Editing a nanobody against an ArsR family transcriptional regulator

The target is an ArsR family transcriptional regulator from Thermoplasmata archaeon, possibly one domain of it: MAKISLMGSIDDELELLERHIRMLRTLRENEPMGIIRLSEHLRIPQHKIRYSLRMLEKEGLIKPTPEGAICSPEAEKYIFELDEAIADAIVNLKRIRRMVRDSL

The starting binder is a nanobody, numbered sequentially along the chain: QVKLEESGGGLVQAGRSLRLSCAASEHTDFDFPMGWFRQAPGKERESVAVISWDGEDTSYADSVKGRFTISRDNAKKTLYLQMNSLKPEDTAVYYCAADFWDGSEDTSWGQGTQVTVSS

This is the structural model for those sequences.
């Protein structure tokens, strides 16, 4: 449940990001994996796994095979770069939180 | 669900070629992985080839490598299978699949097209 309406879209995007990171990590350890195995391993509904597999493929982070999805060579670099992007987002969120606190 | 229709099957002599097509409904964005599968009488359906959404990555069953080529035309929303150097062992009903990652229930399948290869 979103905490307040202004944060609802951000919360949804964070849940999606977490799902993608968990999927890439799981594939790294257990590839190839399809929808059924990923859904069971992560306890995420199959339709959400299918949606995320399509997104990850379009980003070039995974490839389809007859036995399921596998990570592309680019996935490790993406995770490394994502760490820095998250750090930047945290800085921005702290700034915004300070603006809210200053208005109290 | 994507609606799929295969075509191009038939009877052909060993050593010859066939090209299969799979047309997807116009209401899809056609931006998902696709594959060709086949089922011979009395056997389980098996993967033949899979292709990424943009066509850049392909994977083939060992039995068809070097003879079959999967491709796609996203503007026409059509998947293809070029089958060269056909063998009697290639005789099967060929199915296309859309949004394929495994054999999960939500995978969209065509009705199939028969390929028969005679000696």

The structures and the effects described here were all computed, the effects from interface scores, and none was measured by experiment.

1. True or false: the F100I variant, edited in the binder's CDR3, is predicted to bind the target less tightly than the reference, here the starting nanobody? True, and by a wide margin, so the reference stays. Binder Phe100 lies against target Pro66, whereas Ile100 has no steady contact. Nearby, Asp102 loses its packing against Ile35 and its hydrogen bond to the backbone of Ile36, and Ser104 leaves Ile36. Asp106 gains a salt bridge with Arg50, which does not appear to compensate. These losses among the neighbours may matter as much as the lost ring.

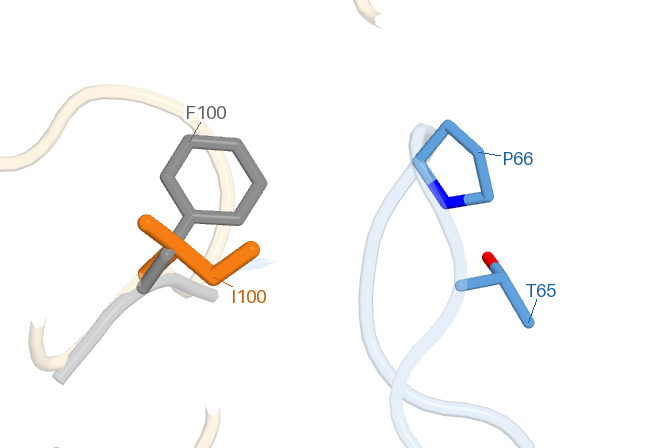
Close-up of F100I, with the old side chain in gray, the new one in orange and target residues Thr65 and Pro66 in blue. Each close-up shows one of several predicted models, with close polar atoms joined by dashes; the text goes by what most predictions agree on, which may be fewer bonds.

2. Is W53H in CDR2, made together with E105P in CDR3, a gain-of-affinity change? Yes, predicted affinity improves, and both edits carry into the new reference. Trp53 makes a backbone hydrogen bond to target Glu57 and packs against Glu57 and Lys58. His53 keeps all of this and adds a side-chain hydrogen bond to Glu57. Pro105 touches Gln46 lightly, where Glu105 had no steady contact. Asp99 does lose its salt bridge with Arg54. A polar ring plausibly suits acidic Glu57, but the two edits arrive together and the credit cannot be divided.

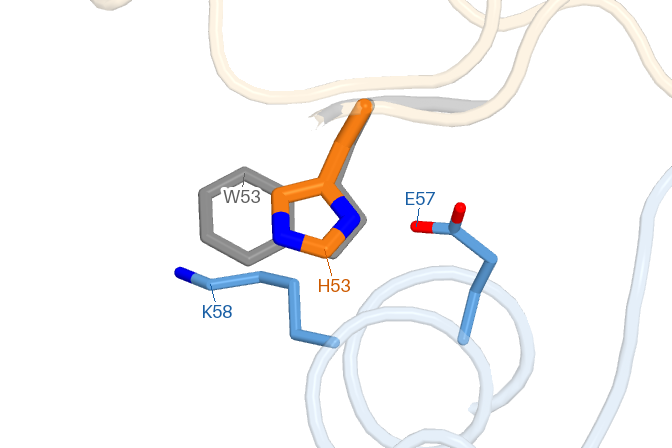
Close-up of W53H beside target residues Glu57 and Lys58.

3. Is it true that H53W, combined with F100P in CDR3, would leave binding to the target unaffected? No, binding is predicted to drop, and the reference stands. Trp53 retains the backbone hydrogen bond to Glu57 and the packing on Glu57 and Lys58, but gives up the side-chain hydrogen bond that His53 makes. Pro100 exchanges light touches on Thr65 and Pro66 for one on Arg50, and Asp106 gains a salt bridge with Arg50. The missing polar contact at Glu57 may explain the drop, though this pair alone cannot prove it.

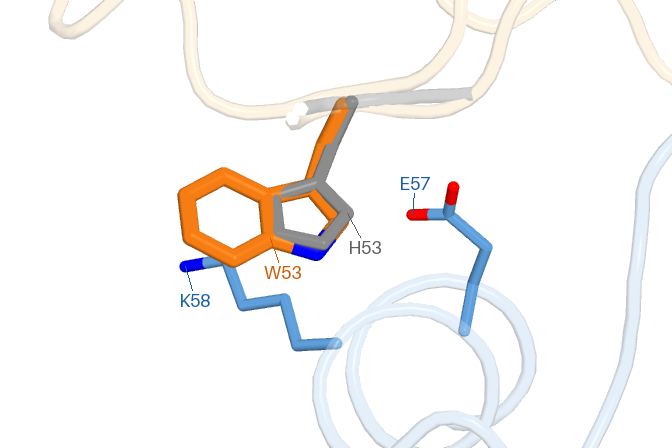
Close-up of H53W beside target residues Glu57 and Lys58.

4. Explain what D31Q in CDR1 and W101L in CDR3 do, together, to the binding of the binder. They leave it about the same, by prediction, and are not carried forward. Asp31 forms salt bridges with Arg54 and Lys58; neutral Gln31 only grazes Lys58. Trp101 packs against Ile35, Leu53, Glu57, Ile62, Pro64 and Ala69; Leu101 grazes Ile35. Yet the whole pose shifts: Phe100 now packs against Leu53 and shares a backbone hydrogen bond with Ile35, and Asp99 gains a salt bridge with Arg54. Perhaps these gains offset the losses, so the result does not show that either original residue is dispensable in the old pose.

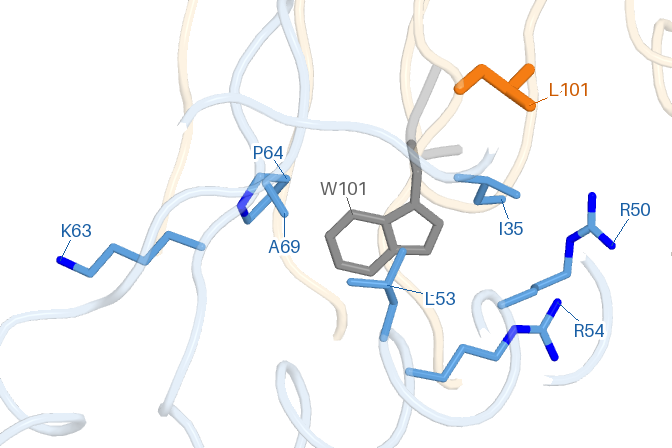
Close-up of W101L with target residues including Ile35, Leu53, Pro64 and Ala69.

5. Is the CDR3 combination D99S, F100H and S104N deleterious to binding of the target? Yes, it is predicted to be deleterious, and the reference is kept. Asp99 holds Arg50 through a salt bridge and a backbone hydrogen bond, and packs against Arg50 and Arg54; Ser99 has no steady contact. Ser104 packs against Ile35 and Ile36 and hydrogen-bonds to Arg50; Asn104 does none of this. His100 gains packing on Ile35, and Asp106 gains a salt bridge with Arg50. Removing the negative charge at 99 likely hurts beside two arginines, but three edits share the blame.

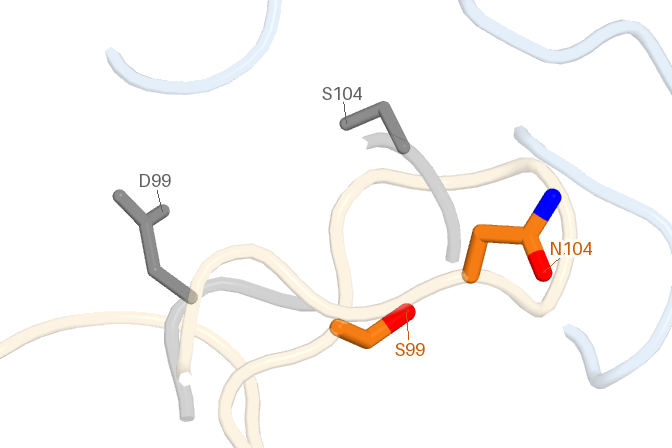
Close-up of D99S and S104N, with the old binder laid onto the new pose and no target residue close enough to be drawn.

6. Would the variant with F32Q in CDR1, D57W in CDR2 and G103T in CDR3 be a stronger or a weaker candidate for binding the target? Stronger, the predictions say, and all three edits join the reference. Gln32 packs against Arg54 just as Phe32 did, and position 103 has no steady contact either way. Asp57 pairs its charge with Lys63; Trp57 gives up that salt bridge but packs against Lys63, Pro64 and Ile70, and its side chain hydrogen-bonds to the backbone of Pro64. The larger aromatic surface may account for the gain, although the trio is not separated here.

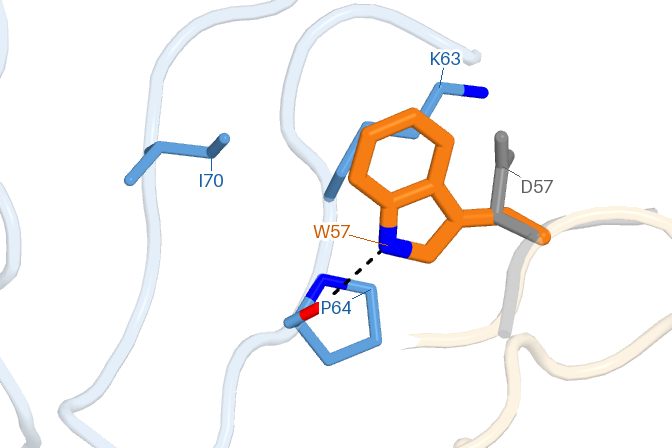
Close-up of D57W beside target residues Lys63, Pro64 and Ile70.

7. True or false: the D102S variant, a single CDR3 edit, is predicted to bind the target less tightly than the running best does? True, it binds less tightly, and the reference is unchanged. Asp102 packs against Gly34 and Ile35, and its side chain hydrogen-bonds to the backbone of Ile35 and Ile36. Ser102 merely brushes those three residues. Elsewhere, Asp31 loses its salt bridge with Arg54, while Trp101 gains contact with Lys63. Serine is smaller and uncharged, which probably leaves it poorly matched to this spot.

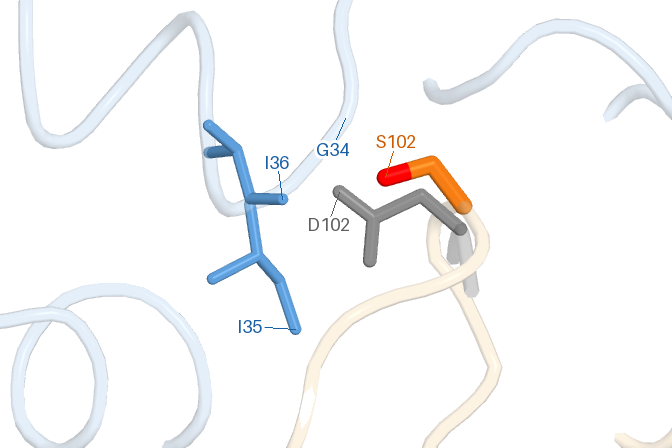
Close-up of D102S beside target residues Gly34, Ile35 and Ile36.

8. Is the combination of W57P in CDR2 with A98G and T107I in CDR3 a gain-of-affinity change? No, it is predicted to reduce affinity greatly, and none of it is kept. Trp57's packing on Lys63, Pro64 and Ile70 disappears with Pro57, as does its hydrogen bond to the backbone of Pro64. Ala98's light touch on Arg50 vanishes, and so does Thr107's hydrogen bond to Arg50. Neighbouring Thr58 picks up contacts with Pro64, evidently not enough. Proline lacks the aromatic surface and isoleucine the polar group, so both may contribute.

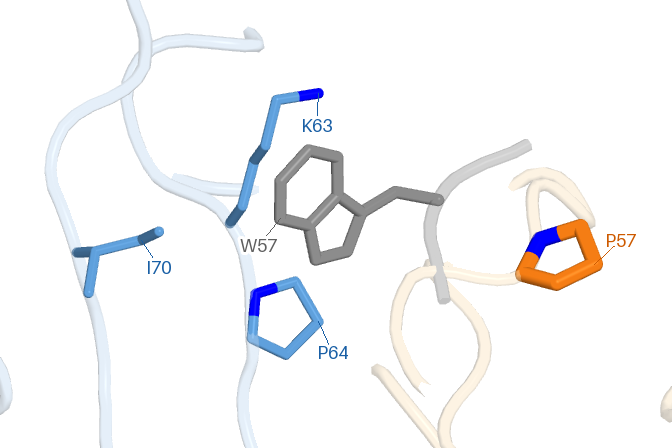
Close-up of W57P beside target residues Lys63, Pro64 and Ile70.

9. Is it true that W57Q in CDR2 with D99G in CDR3 would leave binding to the target unaffected? No, binding is expected to drop, so the reference holds. Gln57 keeps only a slight touch on Lys63, losing Pro64 and Ile70. Gly99 has no steady contact, where Asp99 had a salt bridge, a backbone hydrogen bond and packing, all with Arg50. Trp101 also loses Leu53 and Glu57, while Phe100 gains Leu53. An aromatic surface and a negative charge go missing at once, and either loss could be responsible.

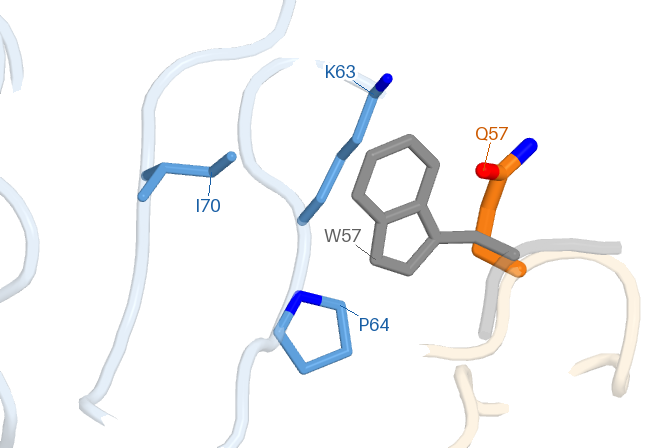
Close-up of W57Q beside target residues Lys63, Pro64 and Ile70.

10. Explain what P33S in CDR1, W57Y in CDR2 and T107G in CDR3 do, together, to the binding of the binder. They impair it severely, according to the prediction, and are dropped. Pro33 packs against Glu57 and Pro64; Ser33 hydrogen-bonds to Glu57 instead. Tyr57 still packs against Lys63 and Pro64 but loses Ile70 and the hydrogen bond to Pro64's backbone. Gly107 only skims Arg50, which Thr107 hydrogen-bonds. Asp99 swaps its salt bridge from Arg50 to Arg54. Several modest losses may add up, yet the contacts do not fully explain so large a fall.

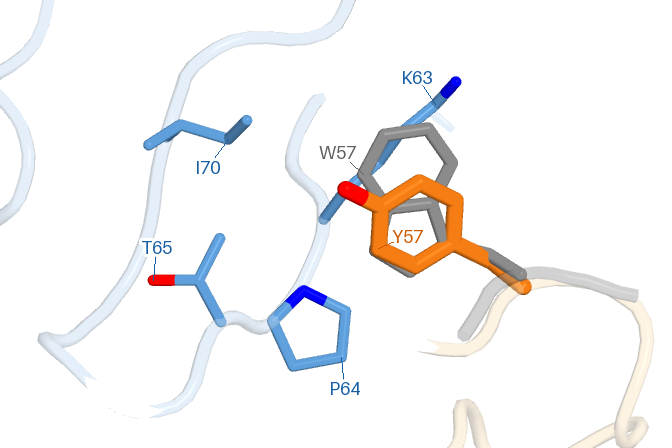
Close-up of W57Y with target residues Lys63, Pro64, Thr65 and Ile70.

11. Is H53W, now made alone in CDR2, deleterious to binding of the target? Yes, it is predicted to be deleterious, and His53 stays in the reference. Trp53 preserves the backbone hydrogen bond to Glu57 and the packing on Glu57 and Lys58, but not the side-chain hydrogen bond to Glu57. Around it, Gln32 loses Arg54, while Ser52 gains Pro64 and Ser104 gains Ile35. With no other edit present, the drop belongs to this one, and the lost polar contact is a likely reason.

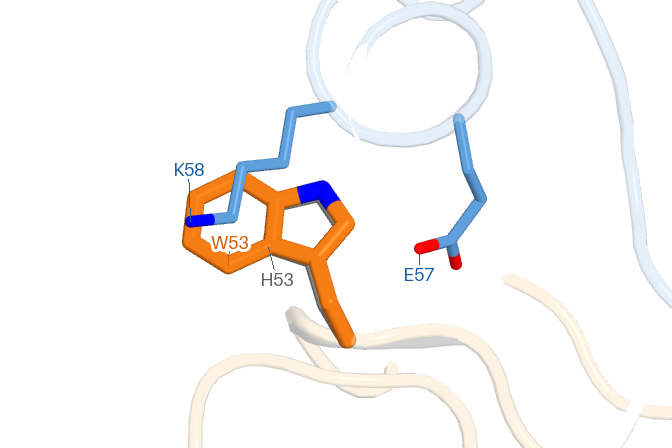
Close-up of H53W, made as a single edit, beside target residues Glu57 and Lys58.

12. Would the H53F variant be a stronger or a weaker candidate for binding the target? Weaker, it is predicted, and the reference is retained. Phe53 has the same backbone hydrogen bond to Glu57 and the same packing on Glu57 and Lys58 as His53, but no side-chain hydrogen bond. Gln32 again loses its packing on Arg54. Phenylalanine has no polar group to offer Glu57, which suggests that an aromatic ring by itself is not enough here.

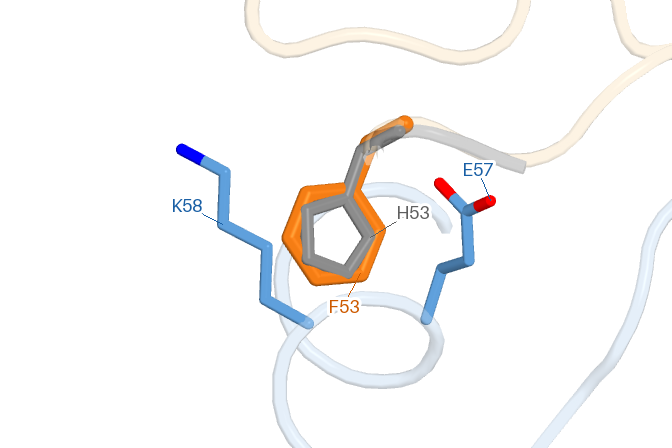
Close-up of H53F beside target residues Glu57 and Lys58.

13. True or false: the F100P variant, a single CDR3 edit, is predicted to bind the target less tightly than the running best does? False; it is predicted to bind more tightly, and Pro100 enters the reference. Phe100 had no steady contact in this context, and Pro100 adds only a faint one with Thr65. The changes lie around it: Asp99 gains a salt bridge with Arg54, Ser104 packs against Ile35 and Pro105 against Ile36, while Asp31 loses Arg54 and Trp57 loses Ile70. The benefit may therefore come through the neighbours.

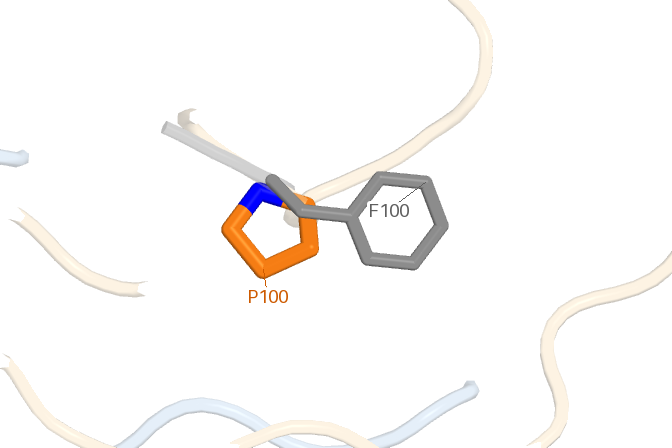
Close-up of F100P, where no target residue is close enough to be drawn.

14. Is Q32W in CDR1, paired with T103Y in CDR3, a gain-of-affinity change? No, it is predicted to reduce affinity, and the reference stays put. Trp32 packs against Arg54 as Gln32 does, and Tyr103 loses a faint touch on Ile36. Meanwhile Asp29 loses its salt bridge with Arg54, Ser104 its packing on Ile35, and Pro105 its packing on Ile36. Added bulk may disturb these neighbours, but the pair does not reveal which edit is to blame.

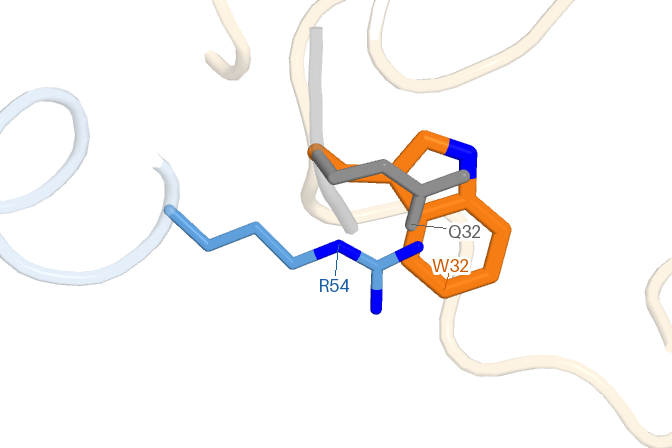
Close-up of Q32W beside target residue Arg54.

15. Is it true that D29Q in CDR1, V50I in CDR2 and D99Y in CDR3 would together leave binding to the target unaffected? No, binding is predicted to drop steeply, and the reference remains. Gln29 replaces a salt bridge with Arg54 by a hydrogen bond. Ile50 keeps Pro64 and Pro66 but loses Thr65. Tyr99 abandons Arg50 and Arg54, packing instead against Pro64 and Thr65 and hydrogen-bonding to the backbone of Thr65 and Gly68. Tyrosine cannot supply aspartate's charge to the arginines, a probable but not isolated cause.

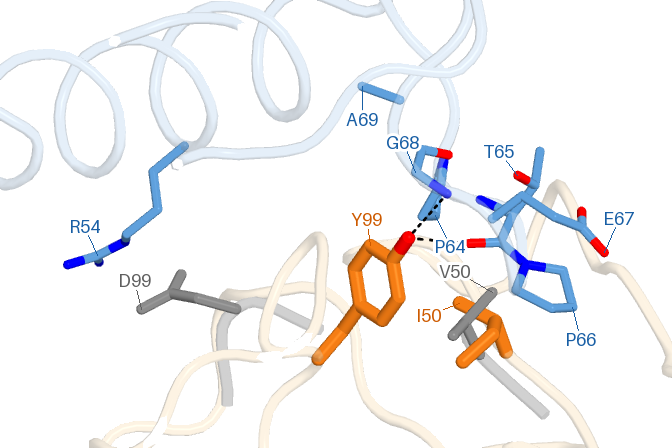
Close-up of V50I and D99Y with target residues including Arg54, Pro64, Thr65 and Gly68.

16. Explain what D29N, alone in CDR1, does to the binding of the binder. It leaves predicted binding about the same, and the reference keeps Asp29. The aspartate makes a salt bridge with Arg54, while neutral Asn29 makes only slight contact with it. This charge seems to count for little, perhaps because Asp99 also pairs with Arg54.

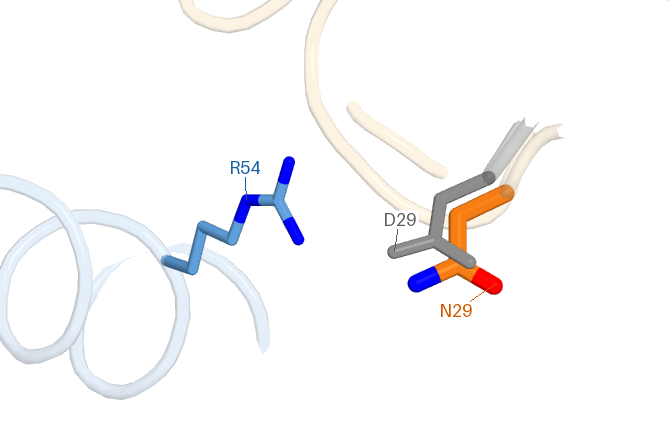
Close-up of D29N beside target residue Arg54.

17. Is W101F, a single CDR3 edit, deleterious to binding of the target? Yes, it is predicted to be deleterious, and Trp101 stays. Phe101 still packs against Ile35, Leu53, Pro64 and Ala69, and gains Gly68 and a backbone hydrogen bond with Ile35, but it no longer reaches Glu57 or Ile62. Asp99 also loses Arg54, though Asp31 gains it. The smaller aromatic ring probably fills this largely nonpolar site less well.

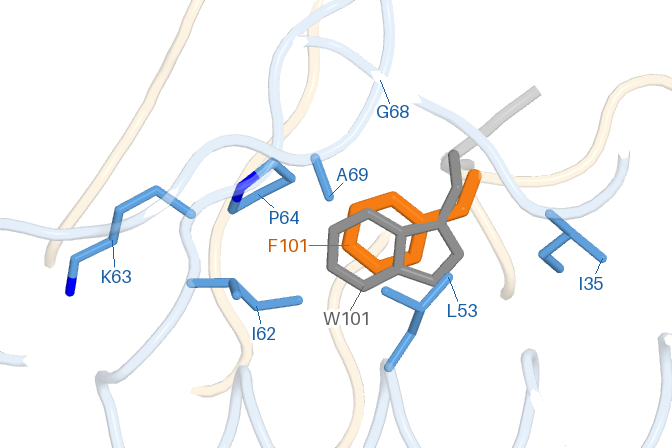
Close-up of W101F with target residues including Ile35, Leu53, Ile62 and Pro64.

18. Would the variant with Q32E in CDR1, W57D in CDR2 and W101I in CDR3 be a stronger or a weaker candidate for binding the target? Much weaker, by prediction, and the reference is untouched. Glu32 adds a salt bridge with Arg54, and Asp57 makes one with Lys63 but loses Pro64. Ile101 keeps Leu53, Pro64 and Ala69, yet no longer packs against Ile35, Glu57 or Ile62. Asp99 also lets go of Arg50. The added charges apparently do not repay the lost aromatic surface, though no single edit can be held responsible.

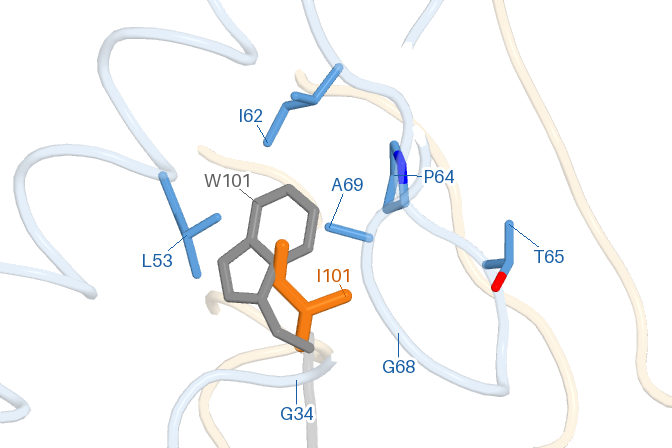
Close-up of W101I with target residues including Leu53, Ile62, Pro64 and Ala69.

19. True or false: the variant with P33K in CDR1 and S59Y in CDR2 is predicted to bind the target less tightly than the running best does? True, and far less tightly, so neither edit is kept. In the reference, Pro33 packs against Glu57 and Ser59 against Thr65. For Lys33 and Tyr59, the modelled placement is too uncertain to read, so the contacts cannot explain the result.

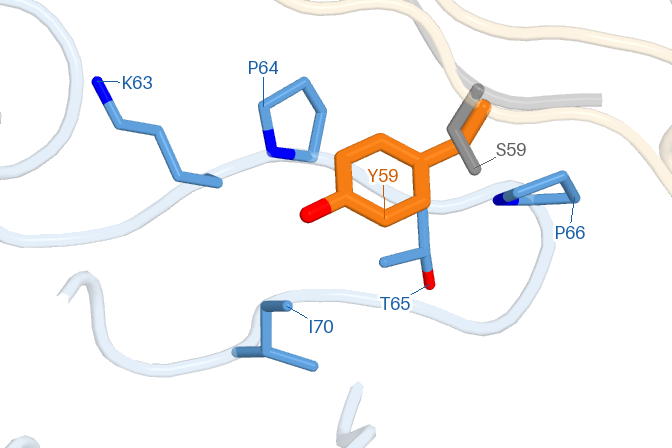
Close-up of S59Y with target residues including Lys63, Pro64, Thr65 and Pro66.

The overall best is the variant that F100P produced. It carries F32Q, W53H, D57W, F100P, G103T and E105P, and is predicted to bind far better than the starting nanobody: QVKLEESGGGLVQAGRSLRLSCAASEHTDFDQPMGWFRQAPGKERESVAVISHDGEWTSYADSVKGRFTISRDNAKKTLYLQMNSLKPEDTAVYYCAADPWDTSPDTSWGQGTQVTVSS

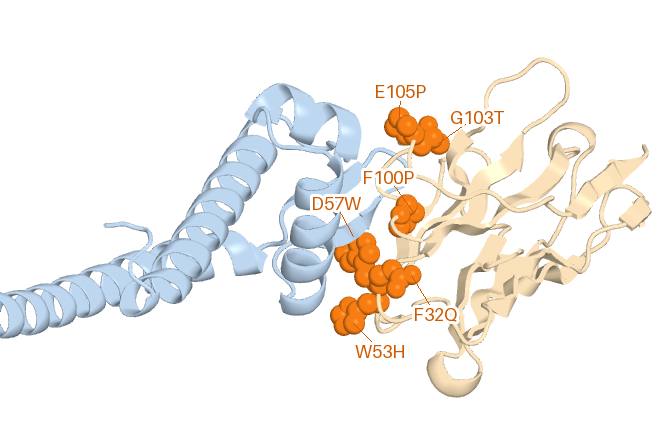
The whole final complex, with the target in pale blue, the binder in pale orange and the side chains that differ from the start as orange spheres.

What does this target want from a binder? The predictions favor a large aromatic side chain at binder position 101, set against Ile35, Leu53, Ile62, Pro64 and Ala69. Tryptophan does better than phenylalanine there, although leucine came out level in a shifted pose alongside another edit. At position 53, they favor histidine, which adds a side-chain hydrogen bond to Glu57; tryptophan and phenylalanine both lose it and fare worse. At position 102, aspartate suits the backbone of Ile35 and Ile36, and serine is a poor substitute.

Other lessons are less certain. Tryptophan at 57 seems to suit Lys63 and Pro64, and aspartate at 99 seems to suit Arg50 and Arg54, but every change at either position came with others. Negative charge is not equally valuable everywhere near the arginines, since neutralizing Asp29 made little difference. At position 100, proline is favored over phenylalanine even though it hardly meets the target, while isoleucine did badly in the starting design. The predictions therefore advise against trimming Trp101, giving Glu57 a purely nonpolar partner at 53, or shortening Asp102. They also urge caution about removing the charge at 99 or the aromatic surface at 57.